# Designing a minibinder against a bacterial VRR-NUC domain protein

The target is a bacterial VRR-NUC domain-containing protein, and the sequence here may be just one domain of it.

Target sequence: MTMHAISLRDPRPVSEESIQRAVIQHLKLTAAPGVVYFHCPNGEARSKATGARLKAMGVRRGVADICLVLPSGRSAFLELKSAKGRPSDEQKAFAADVSKSGALYAVAASIDQALQILIEWGALNARKEAA

The site spans the target's N-terminal strand, the loop and helix that follow, and the C-terminal helix and tail.

The starting design is an 83-residue minibinder: SIEGEAYLEIEDNKIIKFSFEGTYDPDDSPYSEDEIKDMIYVKLYDLLEEIIKENPDLKVGLGIAILRIDGNKITLELKPRDQ

A model of the two together, with the target as the first chain:
Amino acid sequence: MTMHAISLRDPRPVSEESIQRAVIQHLKLTAAPGVVYFHCPNGEARSKATGARLKAMGVRRGVADICLVLPSGRSAFLELKSAKGRPSDEQKAFAADVSKSGALYAVAASIDQALQILIEWGALNARKEAA
Amino acid sequence: SIEGEAYLEIEDNKIIKFSFEGTYDPDDSPYSEDEIKDMIYVKLYDLLEEIIKENPDLKVGLGIAILRIDGNKITLELKPRDQ
């Protein structure tokens, strides 16, 4: 058994980026067999020429932070927010479009919420039950 | 502040348990329970990732666990997954 001390002397709320990284870490360790997951990057800084080219190539704003294909083959989309984040109009439009197509869509404002949603979708392995 | 300890148990070159036990003062915290959990999740999973990276032959197969806060006590226990 190995012990590691944990101390957060001046704790601060985590960023949306940190939430996403932690959720991906959970998926790397605990994703159910057959689950496919990936992130569609939406760069924050780019030239107008690069932006126009990417749109012509089919890039869409508002895509959820984590995209999944579940073992059933069903598409699922998880949007991550910090406690103070708000959905953009593009995110709302994406949510509506994929939901109309029969995909799963959810927003999580914390790592705990994200994990619960992923469990409900069958995307994460159940832990070994305590007897 | 949040204070605690993470514990790692290895058997036959396999992680069989990763746990955390800690405390904070909920009456002195300006943060929600979810925000506190997020801070701890980030710290613990970064530590676990570092340990796995430094021990590439280690077998890892953990099930999902949810952080619990009960009063001032904070706990997490990751155990081997069912399959």
């Amino acid at each position: 058994m190995t012990m590691h001390a944990i101390s957060l002397r001046d704790p601060r709320p985590v960023s949306e980026e940190s939430i996403q990284r932690a959720v991906i870490q959970h998926l790397k360790l605990t994703a159910a067999p057959g689950v496919v997951y990936f992130h569609c990057p939406n760069g924050e800084a780019r030239s107008k020429a690069t932006g126009a080219r990417l749109k012509a190539m089919g890039v869409r704003r508002g895509v959820a932070d984590i995209c999944l294909v579940l073992p059933s083959g069903r598409s699922a989309f998880l949007e991550l927010k910090s406690a103070k984040g708000r959905p953009s109009d593009e995110q709302k439009a994406f949510a509506a479009d994929v939901s109309k197509s029969g995909a799963l869509y959810a927003v999580a404002a914390s790592i705990d919420q994200a994990l619960q949603i992923l469990i409900e979708w069958g995307a994460l392995n159940a832990r070994k039950e305590a007897a | 502040s949040i204070e605690g300890e993470a514990y790692l148990e290895i058997e036959d070159n396999k992680i069989i348990k990763f746990s955390f036990e800690g405390t904070y003062d909920p009456d002195d915290s300006p943060y929600s329970e979810d925000e506190i959990k997020d801070m701890i999740y980030v710290k613990l999973y970064d530590l676990l990732e570092e340990i796995i990276k430094e021990n590439p032959d280690l077998k890892v197969g953990l099930g999902i666990a949810i952080l619990r806060i009960d009063g001032n006590k904070i706990t997490l226990e990751l155990k081997p997954r069912d399959q």

Structures and outcomes alike are computed rather than measured, and reflect how a prediction rates each variant's interface. Every change is to the binder, and each trial builds on the running best.

## Trial 1: L8T + I64S

When L8T + I64S is applied, predicted contact with the target weakens sharply. In the starting design, binder Leu8 makes a backbone hydrogen bond with target Thr2, and loop residue Ile64 nestles against target His26, Leu115, Ile119 and Leu124. The variant cannot be placed reliably. Serine probably covers that largely nonpolar patch poorly, though either change could contribute.

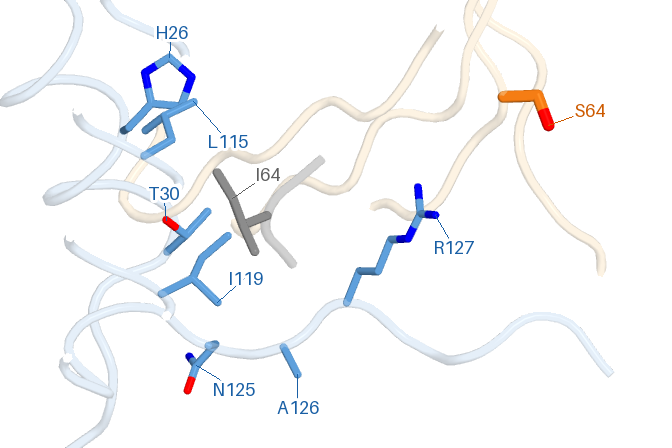
I64S overlaid on the earlier pose, with the old side chain gray, the new one orange, and target residues including His26, Leu115 and Ile119 blue. Throughout, dashed lines are the polar contacts of just the one model drawn; the discussion ignores those that don't recur across predictions.

## Trial 2: E3P + D46E

Swapping in E3P + D46E is expected to leave a much weaker binder. Binder Glu3 hydrogen-bonds to target Ser7, while helix residue Asp46 engages target Arg21 and Gln25. Neither replacement keeps a lasting contact. Proline may distort the binder's first strand where it pairs with the target.

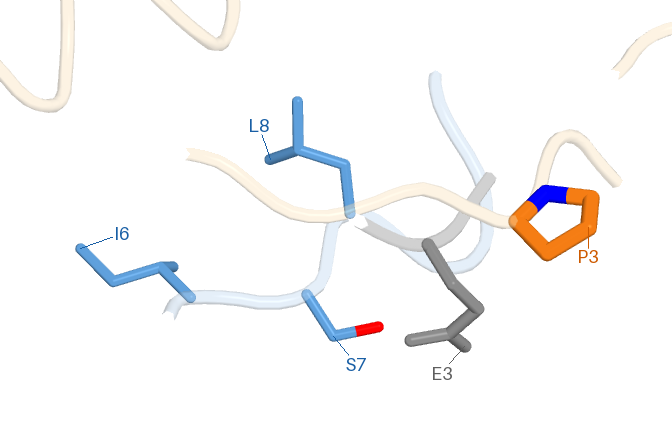
E3P beside target Ile6, Ser7 and Leu8.

## Trial 3: L62Y + I64E

The bottom line on L62Y + I64E is far poorer predicted binding. Binder Leu62 only grazes target Leu29 and Thr30, whereas Ile64 occupies the nonpolar patch, where a charge is plausibly costly. No dependable bound arrangement emerges to confirm this.

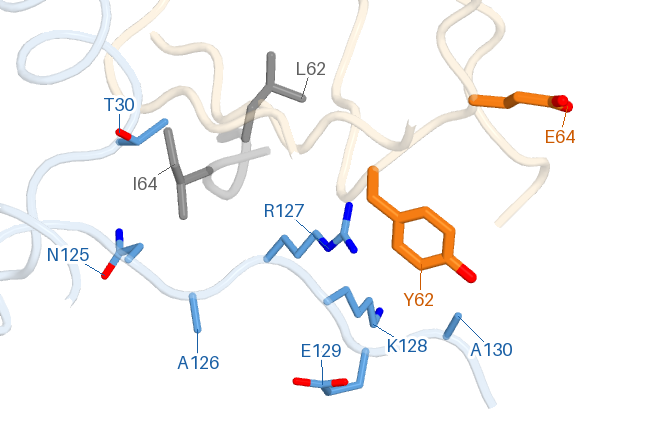
L62Y + I64E overlaid on the earlier pose, near target Thr30, Asn125 and Arg127.

## Trial 4: M39E + K43S + L47F + G63M

With M39E + K43S + L47F + G63M, the design is predicted to bind far more weakly than the running best. Binder Met39 lies along target Pro11, Arg12 and Pro13; glutamate bonds to the Arg12 backbone but leaves Pro13. Binder Ser43 still meets target Leu8, Phe47 adds target Ile6, and Met63 reaches target Arg127. Losses elsewhere, including binder Tyr31's hydrogen bond to target Pro11, may outweigh the gains.

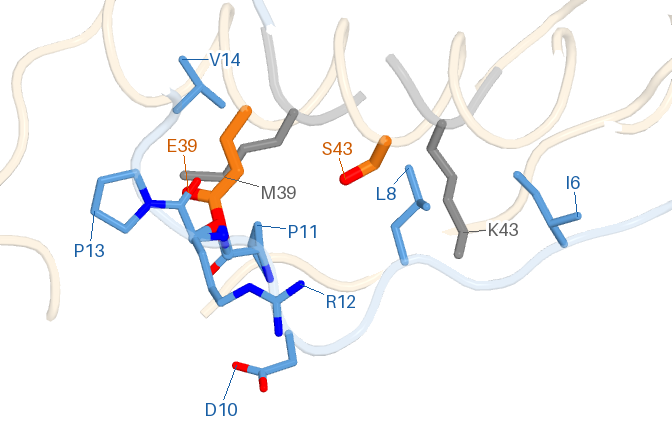
M39E + K43S with target Leu8, Pro11, Arg12 and Val14.

## Trial 5: Y7R + L8P + P30K + G63S

The model says Y7R + L8P + P30K + G63S strengthens the interface, making this the running best. Binder Arg7 stays on target Met3, Pro8 trades the backbone bond with target Thr2 for contact with His4, and Lys30 remains out of steady contact. Ser63 rests against target Ala126 and Arg127, on a tail that glycine only brushed. A closer hold there may help, but no change is tested alone.

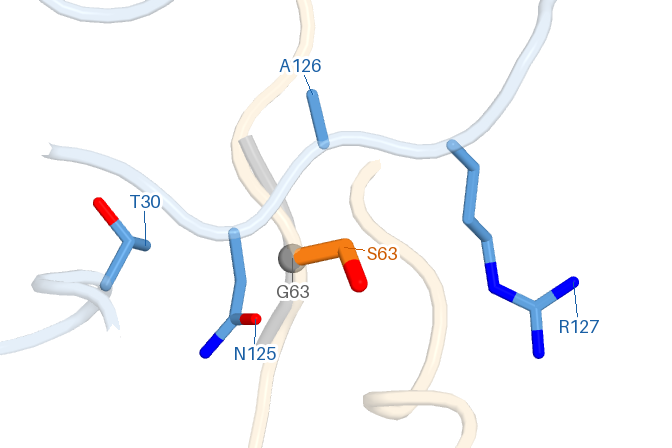
G63S near target Asn125, Ala126 and Arg127.

## Trial 6: E5N + F20Y + Y41H + Y45F

When E5N + F20Y + Y41H + Y45F is applied, contact with the target is expected to weaken. Binder Asn5 and Tyr20 keep their target partners, Met3 and Ile6. In the binder helix, His41 retains the hydrogen bond to target Asp112 but loses His26 and Leu115, and Phe45 loses target Gln25. The smaller ring at position 41 may bridge the two target helices less well.

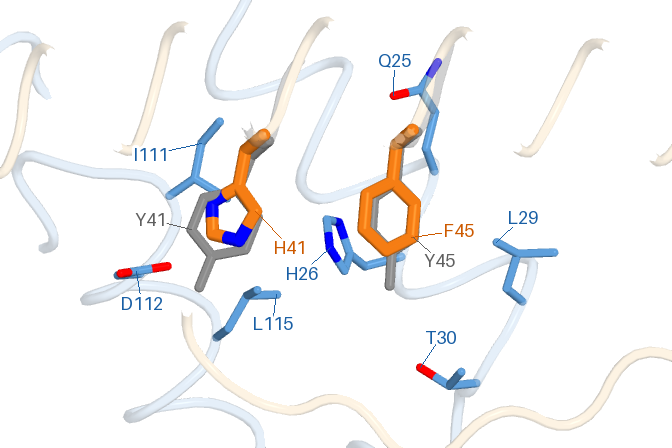
Y41H + Y45F facing target His26, Leu29, Asp112 and Leu115.

## Trial 7: P8L + D34E + Y45F + I64D

Swapping in P8L + D34E + Y45F + I64D gives a weaker binder in the prediction. Binder Leu8 restores the backbone bond to target Thr2, Glu34 hydrogen-bonds to target Ser110 and Gln113, and Phe45 keeps tyrosine's contacts. Asp64 preserves the backbone bond to target Asn125 but gives up most of isoleucine's packing, which seems the likeliest cost.

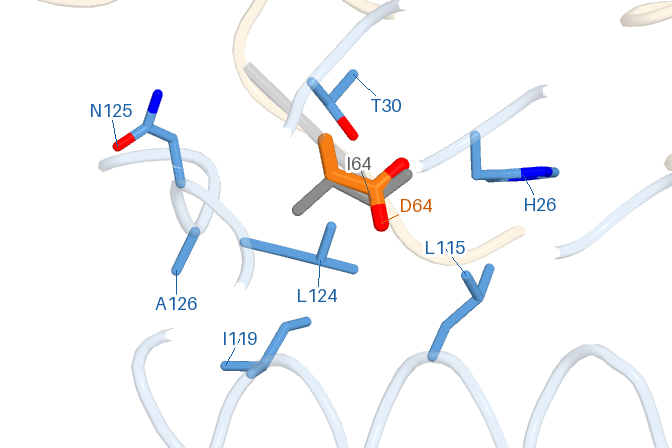
I64D among target Leu115, Ile119, Leu124 and Asn125.

## Trial 8: E5I + Y45F + I66L + P80A

The verdict on E5I + Y45F + I66L + P80A is improved predicted binding, and all four changes carry forward. Binder Ile5 touches target Ala5 as well as Met3; isoleucine favors strands and plausibly suits these nonpolar neighbors. Binder Phe45 and Ala80 keep their predecessors' contacts, as does Leu66 on target Leu115, Gln116 and Ile119. The credit belongs to the set.

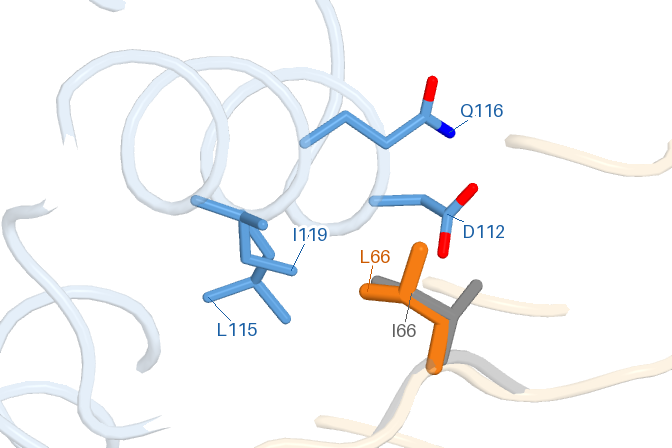
I66L against target Leu115, Gln116 and Ile119.

## Trial 9: E3L + D46P + I51V + V60M

With E3L + D46P + I51V + V60M, modelled binding is far weaker than in the running best. Binder Leu3 loses the hydrogen bond to target Ser7, and Pro46 loses the links to target Arg21 and Gln25, probably also straining its helix. Binder Met60 leaves target Leu29, while Val51 stays marginal.

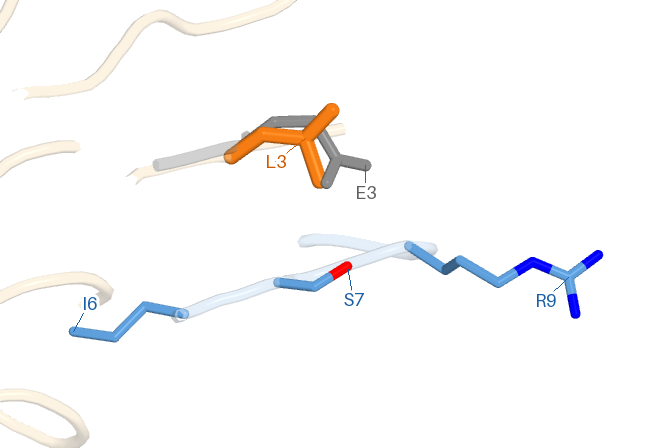
E3L beside target Ile6, Ser7 and Arg9.

## Trial 10: I64E + K79Y

The model says I64E + K79Y weakens the interface. Binder Tyr79 rests on target Arg127, as lysine does. Glu64 makes backbone bonds with target Asn125 and Arg127 but loses Leu115, Ile119 and Ala126. An added hydrogen bond apparently cannot replace that nonpolar packing.

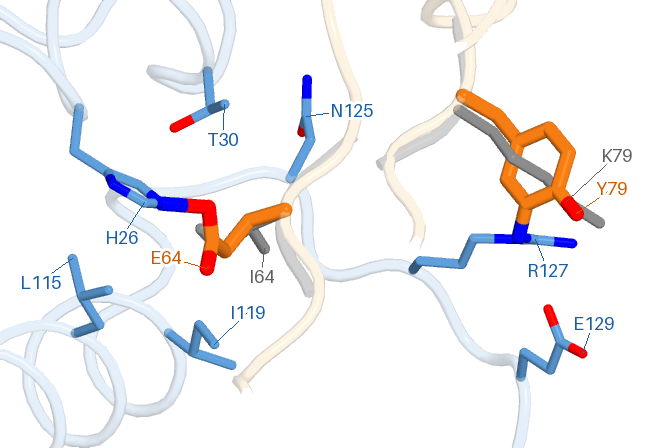
I64E + K79Y with target Leu115, Ile119, Asn125 and Arg127.

## Trial 11: I10T + D82E

When I10T + D82E is applied, predicted contact with the target strengthens, and the pair joins the running best. Thr10, in the binder's first strand, gains contact with target Met1. Binder Glu82 keeps aspartate's salt bridge to target Arg127 and now also lies against it, perhaps thanks to its extra length. Either change could account for the gain.

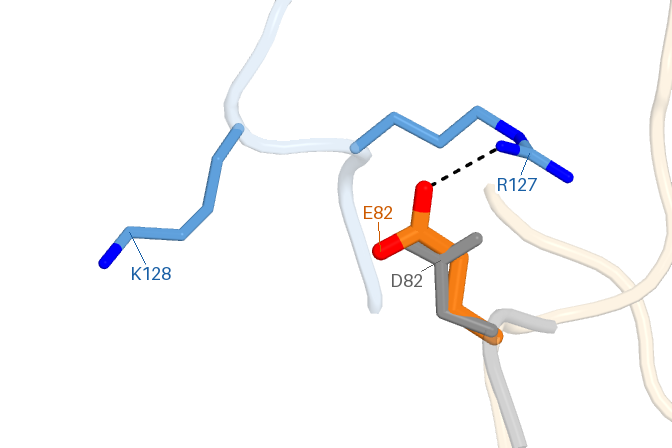
D82E near target Arg127 and Lys128.

## Trial 12: D38E + V60Y + S63Y + K79E

Swapping in D38E + V60Y + S63Y + K79E is predicted to leave a much weaker binder. Binder Glu38 and Tyr60 keep the same partners, Tyr63 loses the hydrogen bond to target Asn125, and Glu79 gains a salt bridge to target Arg127. Binder Tyr31 slips off target Pro13, but the contacts do not clearly explain so large a drop.

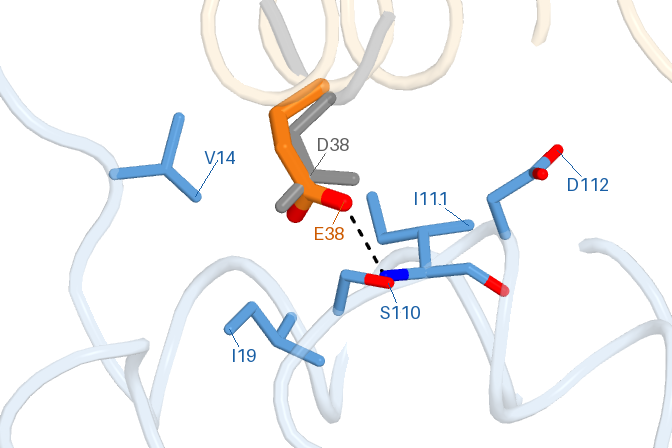
D38E with target Val14, Ser110 and Ile111.

## Trial 13: E3D + G4A + K79R + E82L

The bottom line on E3D + G4A + K79R + E82L is much poorer computed binding. Binder Asp3 and Ala4 keep their hydrogen bonds to the target strand, but Arg79 and Leu82 both let go of target Arg127. Leucine cannot form the salt bridge, which may loosen the hold on the tail.

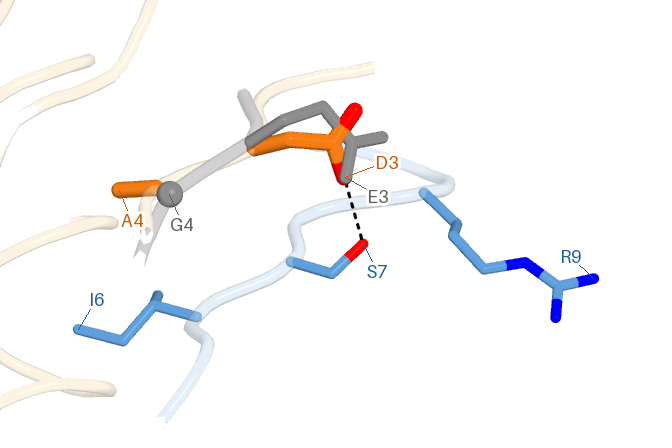
E3D + G4A beside target Ile6, Ser7 and Arg9.

## Trial 14: F45G + L62E

With F45G + L62E, the design is expected to bind far more weakly than the running best. Binder Phe45 covers target Gln25, His26 and Leu29; glycine removes that ring and may destabilize the helix. In the binder loop, Glu62 loses leucine's backbone bond to target Leu29, and Ile64 loses its own to target Asn125.

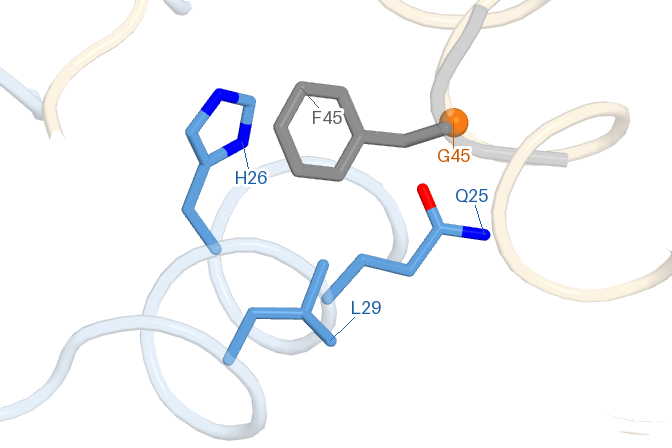
F45G opposite target Gln25, His26 and Leu29.

## Trial 15: L66F + R81G

According to the model, L66F + R81G weakens the interface. Binder Phe66 keeps leucine's partners and adds target Asp112, while Gly81 loses the hydrogen bond to target Ala31's backbone. Binder Asp34 and Lys37 also shed contacts with the target's C-terminal helix, so the ring may be crowding that area.

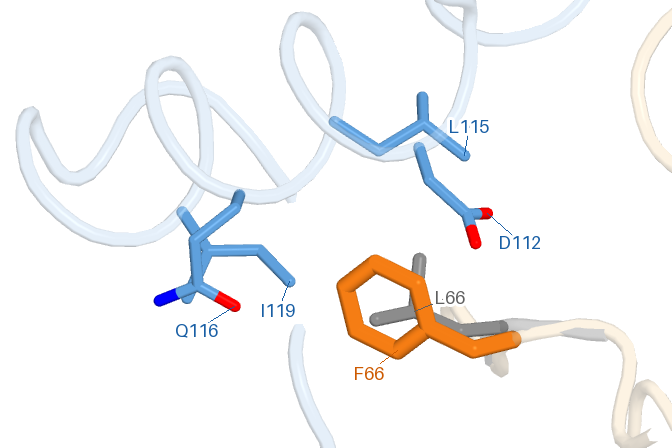
L66F against target Asp112, Leu115, Gln116 and Ile119.

## Trial 16: L47T + L66A

When L47T + L66A is applied, modelled contact with the target weakens greatly. Binder Thr47 still meets target His4, but Ala66 no longer reaches target Leu115, Gln116 or Ile119. Alanine seems too small, although threonine's poor fit in helices may add to the loss.

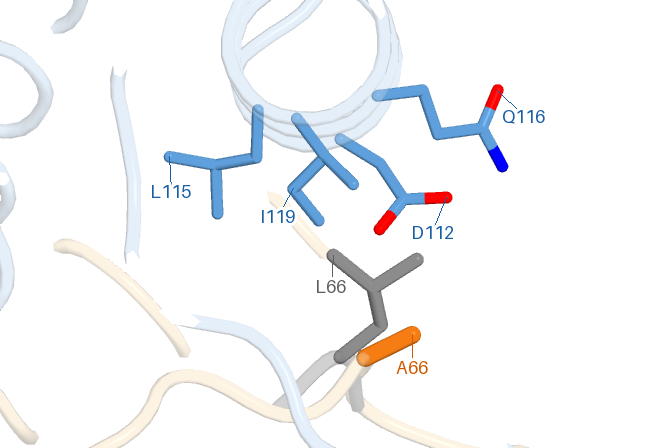
L66A facing target Leu115, Gln116 and Ile119.

## Trial 17: I5Y + A6T + Y31I + L66H

Swapping in I5Y + A6T + Y31I + L66H is expected to give a far weaker binder. Binder Tyr5 and Thr6 preserve their strand contacts. Ile31 loses target Pro13 and, lacking a hydroxyl, the bond to Pro11's backbone. Binder His66 leaves the target's C-terminal helix, perhaps being too polar for that surface.

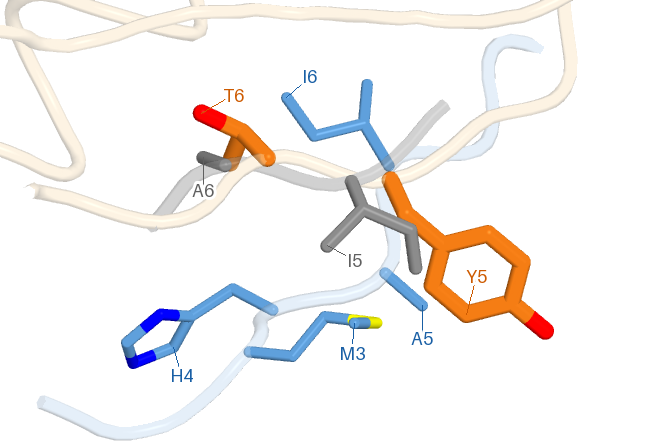
I5Y + A6T along target Met3, His4, Ala5 and Ile6.

## Trial 18: E3Y + K37T + L66R + A80Q

The upshot of E3Y + K37T + L66R + A80Q is far poorer predicted binding. Binder Arg66 gains a salt bridge to target Asp112 and a hydrogen bond to Gln116, but abandons Leu115 and Ile119. Binder Tyr3, Thr37 and Gln80 lose polar links to target Ser7, Asp112 and Arg127, respectively. The new bonds apparently do not cover these losses.

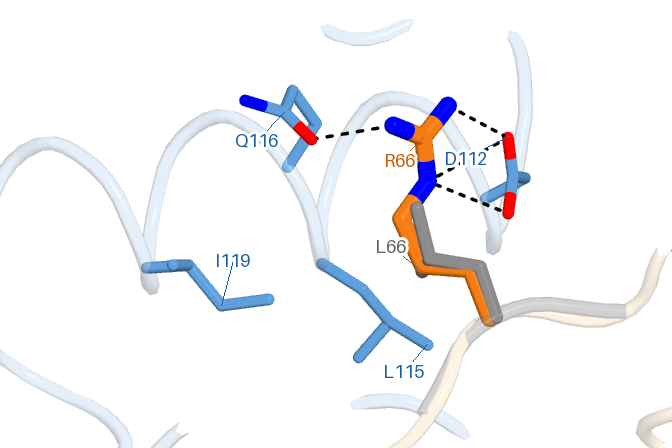
L66R with target Asp112, Leu115, Gln116 and Ile119.

## Trial 19: P8G + D46Q + N55W + K79Y

With P8G + D46Q + N55W + K79Y, computed binding falls far below the running best. Binder Gly8 regains the backbone bond to target Thr2 but loses proline's contacts with Met1 and His4. Gln46 loses the hydrogen bond to target Gln25, Trp55 finds no lasting partner, and Tyr79 stays on target Arg127. A floppier strand and the lost bond may both matter.

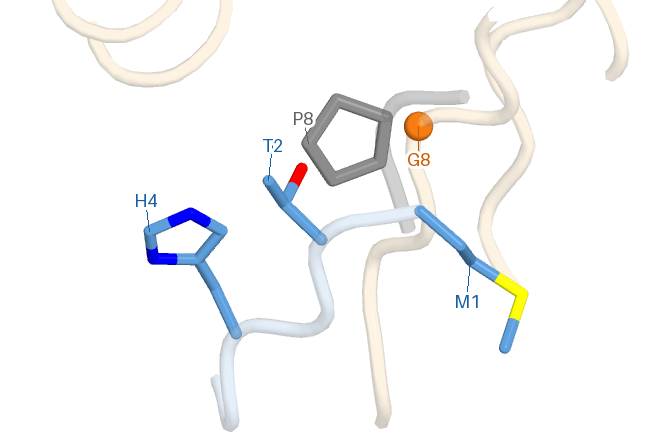
P8G beside target Met1, Thr2 and His4.

## The final design

The best design comes from trial 11 and is predicted to bind far better than the start. It carries E5I + Y7R + L8P + I10T + P30K + Y45F + G63S + I66L + P80A + D82E.

Final sequence: SIEGIARPETEDNKIIKFSFEGTYDPDDSKYSEDEIKDMIYVKLFDLLEEIIKENPDLKVGLSIALLRIDGNKITLELKAREQ

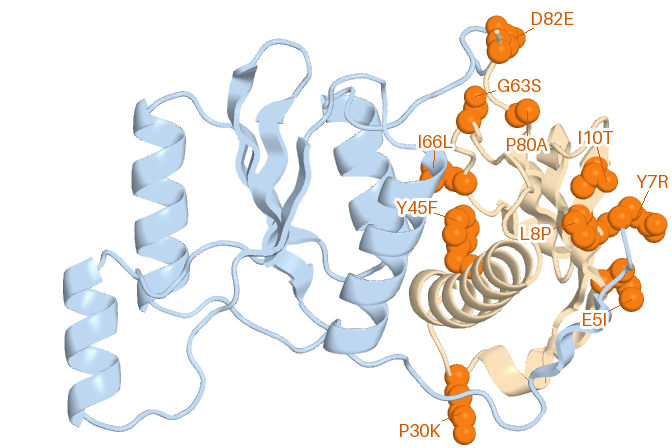
The final complex, with the target pale blue, the binder pale orange, and side chains that differ from the start as orange spheres.

## What this target wants from a binder

Because changes come in groups, preferences at single positions are inferences. Most consistently, the predictions favor branched aliphatic side chains at binder positions 64 and 66, covering target Leu115 and Ile119.

They also favor a binder strand paired with the target's N-terminal strand, with Glu3 bonding to target Ser7. Along the binder helix, aromatic rings at 41 and 45 cover the target helices, and Asp46 bonds to target Gln25. Binder Tyr31 and Met39 hold the loop around target Pro11, while small, polar Ser63 and acidic Glu82 engage target Asn125 and Arg127.

The predictions disfavor polar or charged residues at binder positions 64 and 66, alanine or phenylalanine at 66, glycine at 45, and proline at 3 or 46. Above all, they argue against trading nonpolar packing for an extra hydrogen bond or salt bridge.